Interviewer: An exposed isoleucine on a strand of the target, a DUF4174 domain-containing protein from Alphaproteobacteria, is ringed by side chains of a 66-residue minibinder.

The target is MLGLAAVVAGPVLAQKTAPQGWLLQEQVMSGINDLTLAWYAPGSGDVLAAFNCQKGYSDVVFTAYTDRPKAGTKAAKLALKNGMQHVVMEAISGDMHGRYSVGGITSFQSELVDLLKGPFTILVDGVEVGRFSTTTAQKEFDRIIAACPPRAARN

The starting binder is MKIIIELKDDSVGVALYSGRRLLISYDDKLFNSVPAEPGATITEDSIIEVDLVDDSEFPVFKARIL

Modelled complex:
């Protein structure tokens, strides 16, 4: 039998640090449930990627946060990629919360939904800026995907 | 859709829109907005009044379809 104890409540646990991993936040904005699913970097707690949509609407804002390659850069393309799928969107960029941010608008069509079932890479103007996995957040991804279904009859 | 927008102080921005979502790049800042009216969508025929206010942790503009 091992005694226990309060020793574990202590100092080596990261539970008192900034949030990390995928976190889903929901709030009502102008009478509509707004959902944001964002990746918080371990350690710093900086958001590196986020999906945002409003319940019942198909439009999904996807945002990546990265270092600006040089002053004046205006990113034009944003993509999510794995071995099978490559989802590309037009993008615009600018500073958001003191950090370079690249944003585009997409939808949870089958290609993106399949891509989000496993690991994927984010590309800004063809350059890899991060790799992510949904393994620890499948419920959160299922929630936002169900909340913001794509438009019917896309073919 | 990517468009060029002119603000009331004659400065210029760039926007993306699709459905009800509007992203604006202005003064090297990125903003996310939706129309205030529920159910409203943004089309190439829409007239949008945008008030660019950066007063929150995640600044959001309220766009009105005029």
């Amino acid at each position: 039998m091992l005694g226990l104890a309060a020793v574990v409540a202590g100092p080596v646990l990261a539970q008192k640090t900034a949030p990390q991993g995928w976190l889903l936040q929901e709030q009502v904005m102008s009478g509509i449930n707004d959902l944001t699913l964002a990746w918080y970097a371990p350690g710093s707690g900086d958001v590196l990627a986020a999906f945002n949509c409003q319940k019942g609407y198909s439009d999904v804002v996807f945002t990546a946060y990265t270092d600006r390659p040089k002053a004046g850069t205006k990113a034009a393309k944003l993509a999510l990629k794995n071995g099978m799928q490559h989802v590309v969107m037009e993008a615009i960029s600018g500073d958001m919360h003191g950090r370079y941010s690249v944003g585009g608008i997409t939808s949870f069509q089958s290609e993106l939904v399949d891509l989000l079932k496993g690991p994927f890479t984010i590309l800004v103007d063809g350059v890899e800026v991060g790799r992510f996995s949904t393994t620890t957040a499948q419920k959160e991804f299922d929630r936002i995907i169900a909340a913001c279904p794509p438009r019917a009859a896309r073919n | 859709m990517k468009i060029i927008i002119e603000l009331k102080d004659d400065s210029v921005g760039v926007a993306l829109y699709s459905g009800r979502r509007l992203l604006i790049s202005y003064d090297d800042k990125l903003f996310n907005s939706v129309p205030a009216e529920p159910g409203a969508t943004i089309t190439e025929d829409s007239i949008i009044e945008v008030d660019l206010v950066d007063d929150s942790e995640f600044p959001v503009f309220k766009a009105r379809i005029l």

How do they meet?

Designer: That residue is the target's Ile92, touched by binder Leu16, Leu23 and Leu30, among others. Polar binder residues reach the target's Asn52, Gln54 and Asp59. Every structure and binding change here is a computed prediction, not an observation.

Interviewer: What does the binder replacement Lys29Phe do to binding?

Designer: It is predicted to weaken it greatly. Lys29 only grazes the target's Gly94 and Asp95, yet with phenylalanine no reliable bound arrangement emerges. An aromatic ring may suit this polar edge poorly.

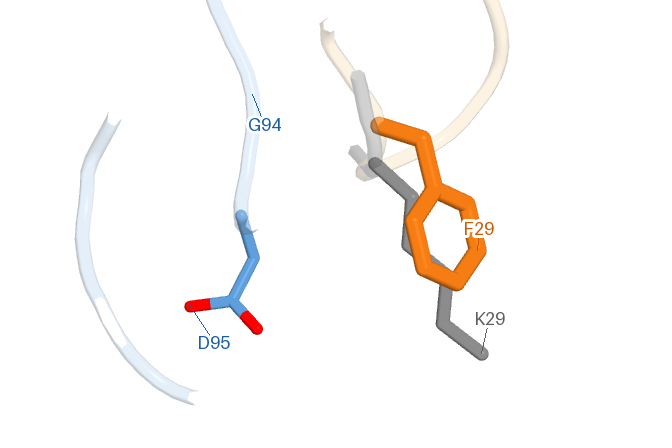
Lys29Phe overlaid on the earlier pose near target Gly94 and Asp95, with the old side chain gray, the new one orange and target residues blue. In every panel, a dashed line is a polar contact in that particular model; the discussion ignores those that don't recur across predictions.

Interviewer: Verdict on Ile24Leu with Glu57Pro?

Designer: Beneficial, by prediction, so this candidate becomes the current lead. Position 24 still skims the target's Ile92, while 57 loses a faint touch on target His97. Elsewhere, binder Asn32, Phe58 and Lys62 gain contact with target Val61, Thr36 and Met29 respectively, and binder Lys2 and Ser25 leave Ile92. Neither replacement can be credited alone.

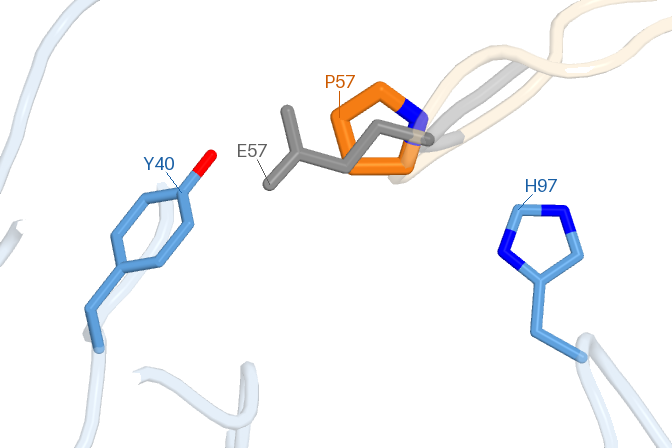
Glu57Pro near target Tyr40 and His97, with the old binder overlaid on the new pose.

Interviewer: Is Lys29Arg with Asp55Gly likely to hurt?

Designer: Yes, the pair is expected to. Arg29 grazes target Gly94 and Asp95 as lysine does, and loop position 55 has no lasting contact either way. Binder Asn32, however, loses its hydrogen bond to target Asn52 and its contact with Val61.

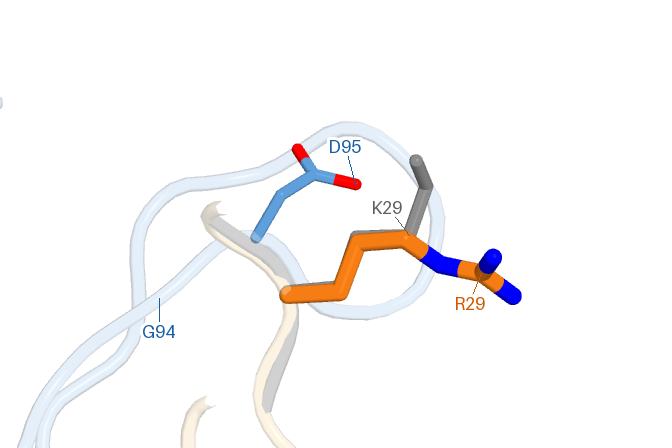
Lys29Arg beside target Gly94 and Asp95.

Interviewer: Does Asp55Gly alone bind more tightly or more loosely than the current lead?

Designer: More loosely, as modelled. Neither residue holds the target, but the binder shifts, Asn32 loses the same contacts, and binder Val34 leaves target Gln54. Glycine may make the loop too flexible.

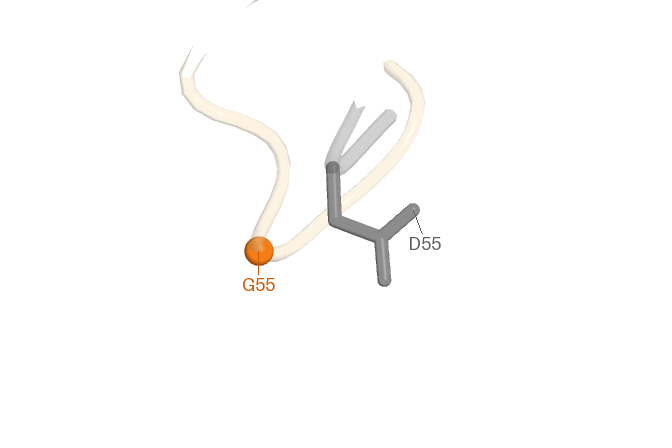
Asp55Gly, with the old binder overlaid on the new pose and no target residue close enough to draw.

Interviewer: And what does Lys29Arg do by itself?

Designer: It weakens predicted binding. The charge and the glancing contact remain. Binder Lys2 and Ser25 return to target Ile92, while Asn32 and Val34 lose their partners. Nothing at position 29 itself explains that exchange.

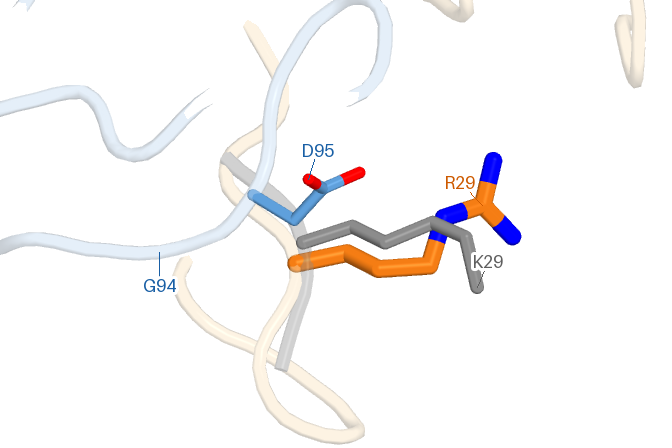
Lys29Arg next to target Gly94 and Asp95.

Interviewer: Your verdict on Val60Ile?

Designer: Neutral in the prediction, so valine stays. Both side chains lie against the target's Met29. Isoleucine keeps valine's branching next to the backbone, and its extra carbon appears to add little.

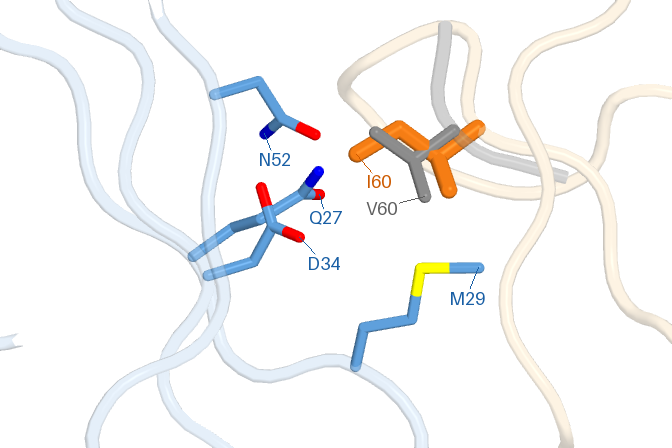
Val60Ile among target Gln27, Met29, Asp34 and Asn52.

Interviewer: Would Leu30Lys with Val34Asn harm the interaction?

Designer: Yes, the prediction is worse. Lys30 keeps leucine's contacts, including target Ile92, Met96 and the backbone hydrogen bond with Asp95, but brings a charge into fairly greasy surroundings. Asn34 loses valine's contact with target Gln54, and binder Asn32 and Val60 also disengage. Either replacement could be responsible.

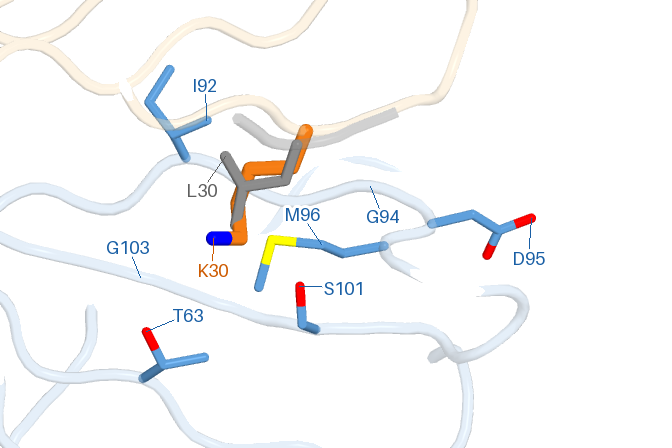
Leu30Lys with target residues including Ile92, Gly94, Asp95, Met96 and Ser101.

Interviewer: Tighter or looser with Ser33Val?

Designer: Tighter, as computed, and it becomes the current lead. Neither residue makes steady contact with the target. Valine favors strands, so it may firm up the one carrying binder Leu30, Asn32 and Val34. Binder Pro57 also gains contact with target Val47, though Ser25 loses a hydrogen bond to target Ser93.

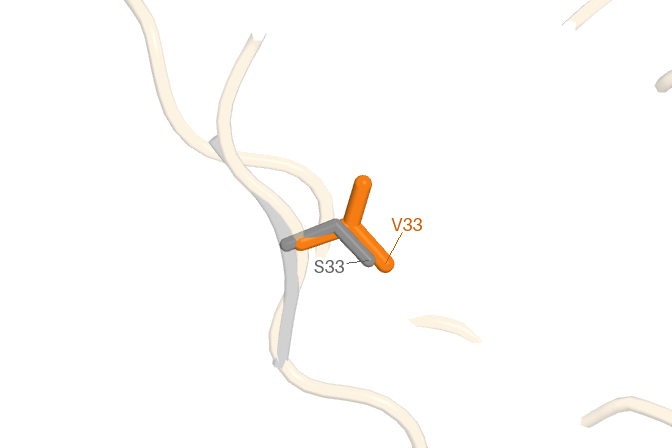
Ser33Val, with no target residue close enough to draw.

Interviewer: How does Asp28Tyr affect binding?

Designer: It is predicted to weaken it severely, leaving no dependable pose. Asp28 makes a backbone hydrogen bond with target Asp95, and in the starting design it also forms salt bridges with target Arg68 and Lys74. A bulky, uncharged ring may disturb this loop or lose useful charge attraction.

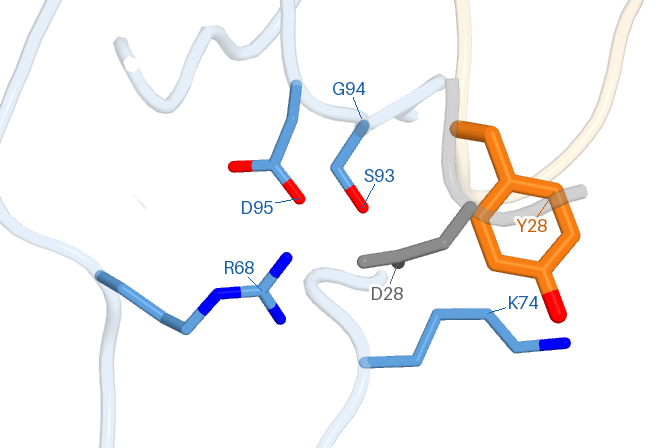
Asp28Tyr near target Arg68, Lys74, Ser93, Gly94 and Asp95.

Interviewer: What is the verdict on the reversal, Pro57Glu?

Designer: Neutral, by prediction, and proline stays. In the current lead, Pro57 touches target Tyr40 and Val47, and its backbone bonds to Tyr65. Glutamate keeps only Tyr40, but binder Arg21 and Ser25 regain contacts, perhaps compensating. Proline does not look essential in this background.

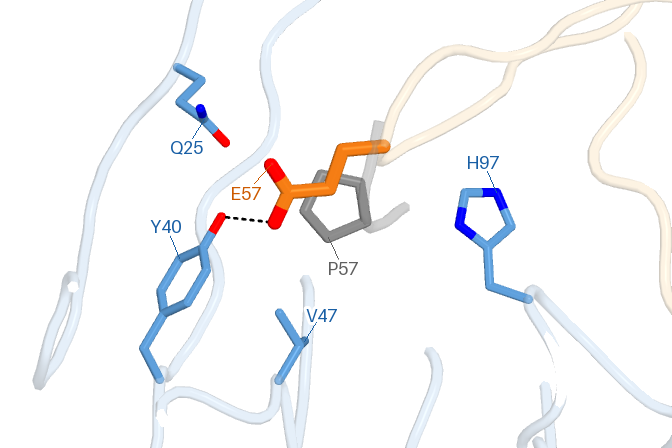
Pro57Glu among target Gln25, Tyr40, Val47 and His97.

Interviewer: Is Phe58Tyr likely to do damage?

Designer: No, binding is expected to stay about the same, and phenylalanine is kept. Phe58 rests on target Thr36, Ala50, Asn52 and Thr63, whereas tyrosine lies against Met29. Binder Val14 and Leu16 leave target Ile92 as Ala15 reaches it. The added hydroxyl seems to favor a different but comparable fit.

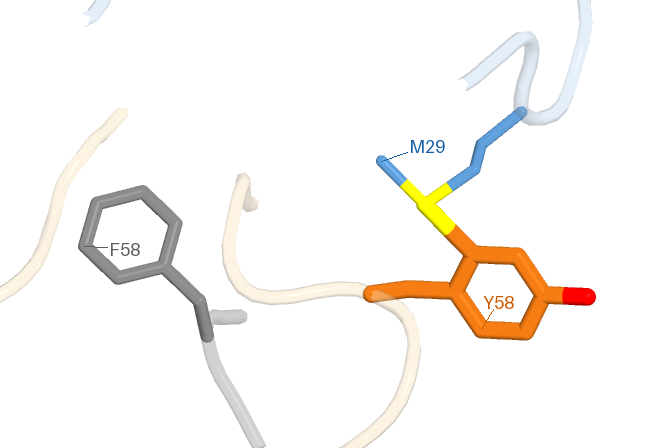
Phe58Tyr by target Met29, with the old binder overlaid on the new pose.

Interviewer: Does Ser18Gly tighten or loosen the hold?

Designer: It loosens the modelled hold. Ser18 hydrogen-bonds to target Asp59 and touches Ile105, while glycine merely brushes Asp59. A small hydroxyl suits that carboxylate, and glycine may also unsettle the strand. A new salt bridge from binder Arg21 to target Asp34 evidently does not compensate.

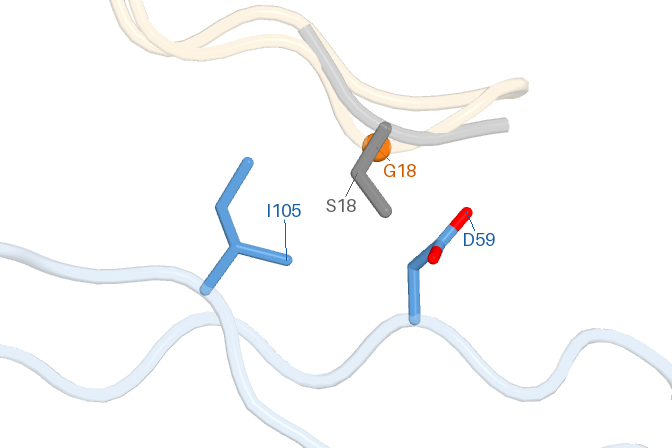
Ser18Gly beside target Asp59 and Ile105.

Interviewer: What happens with Val60Leu?

Designer: Predicted binding weakens. Leucine trades the target's Met29 for its charged Asp34, a poorer partner for a hydrocarbon. Binder Lys62 also leaves Met29, and Pro57 leaves target Val47. Since isoleucine is tolerated, the branch position probably matters more than size.

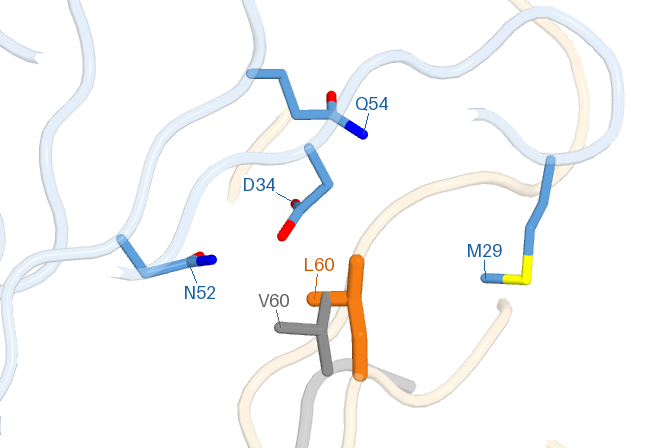
Val60Leu among target Met29, Asp34, Asn52 and Gln54.

Interviewer: Verdict on Leu24Gly?

Designer: Detrimental, as computed. Both residues only skim target Ile92, and the one contact lost is between binder Arg21 and target Ile105. Glycine may destabilize the strand that presents binder Arg21 and Leu23.

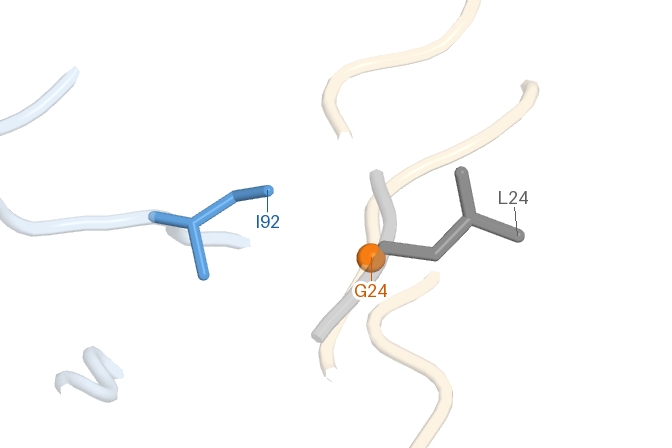
Leu24Gly next to target Ile92.

Interviewer: Is Lys29Arg likely to hurt the current lead, which now carries Val33?

Designer: No, it is predicted to help, and this candidate takes over. Arg29 still only grazes target Gly94 and Asp95, but binder Phe58 moves from target Thr36 and Asn52 toward the nonpolar Val47 and Ala49. The same replacement fares worse with Ser33, so its effect appears to depend on context, and local contacts do not explain the reversal.

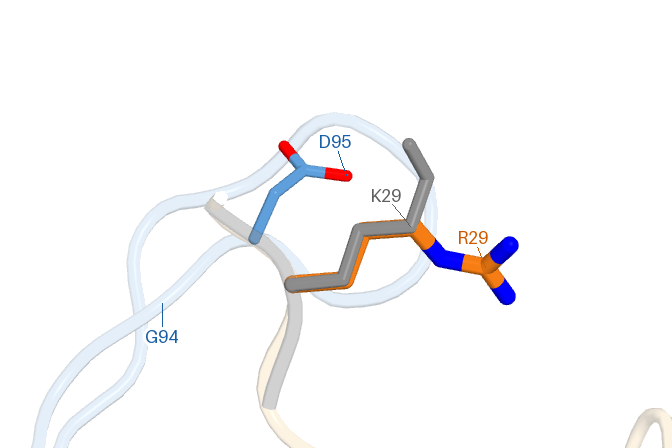
Lys29Arg alongside target Gly94 and Asp95.

Interviewer: Does Ala36Gln bind more tightly or more loosely?

Designer: More loosely, in the prediction. The backbone hydrogen bond to target Ser30 survives, and the longer side chain adds no contact. Binder Phe58 slips from target Val47 and Ala49 back to Thr36 and Asn52, which may account for the loss.

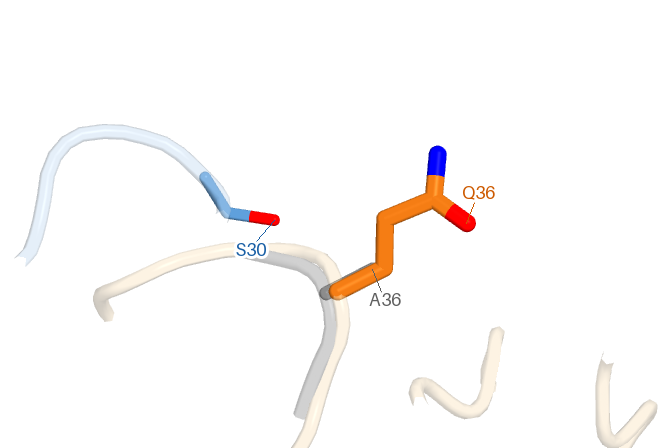
Ala36Gln beside target Ser30.

Interviewer: Which design comes out best overall?

Designer: The one carrying Ile24Leu, Lys29Arg, Ser33Val and Glu57Pro. It is predicted to bind far better than the start, with a confidently modelled interface.

Its sequence is MKIIIELKDDSVGVALYSGRRLLLSYDDRLFNVVPAEPGATITEDSIIEVDLVDDSPFPVFKARIL

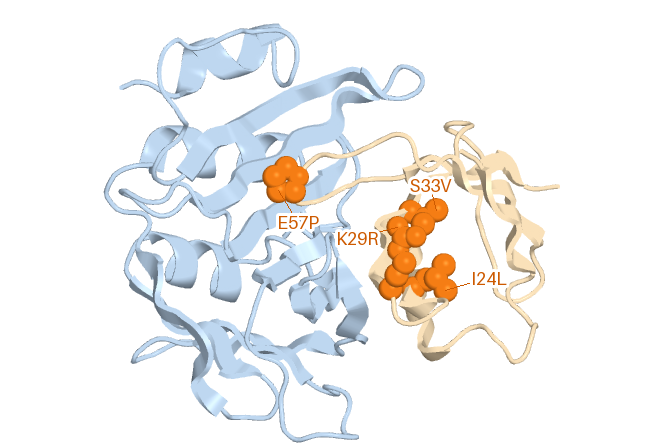
The whole final complex, with the target pale blue, the binder pale orange and side chains that differ from the start as orange spheres.

Interviewer: So what does this target want from a binder?

Designer: The predictions favor nonpolar cover for the target's Ile92, supplied by binder Val14, Leu16, Leu23 and Leu30. They also favor an aromatic ring at binder 58, with phenylalanine reaching target Val47, Ala49 and Tyr65, and valine or isoleucine at 60 against target Met29.

On the polar side, binder Ser18 bonds to target Asp59, Arg20 to Gln54, and Arg21 and Asn32 to Asn52, while the backbones of binder Asp28 and Leu30 hold target Asp95. Several of these positions are never varied alone, so their roles rest on contacts. Valine is favored at binder 33, and arginine at 29 only in its company.

The predictions argue against tyrosine at binder 28, phenylalanine at 29, glycine at 18, 24 or 55, glutamine at 36, leucine at 60, and Lys30 combined with Asn34. Even positions that hardly reach the target matter, probably because they set how the contacting residues sit.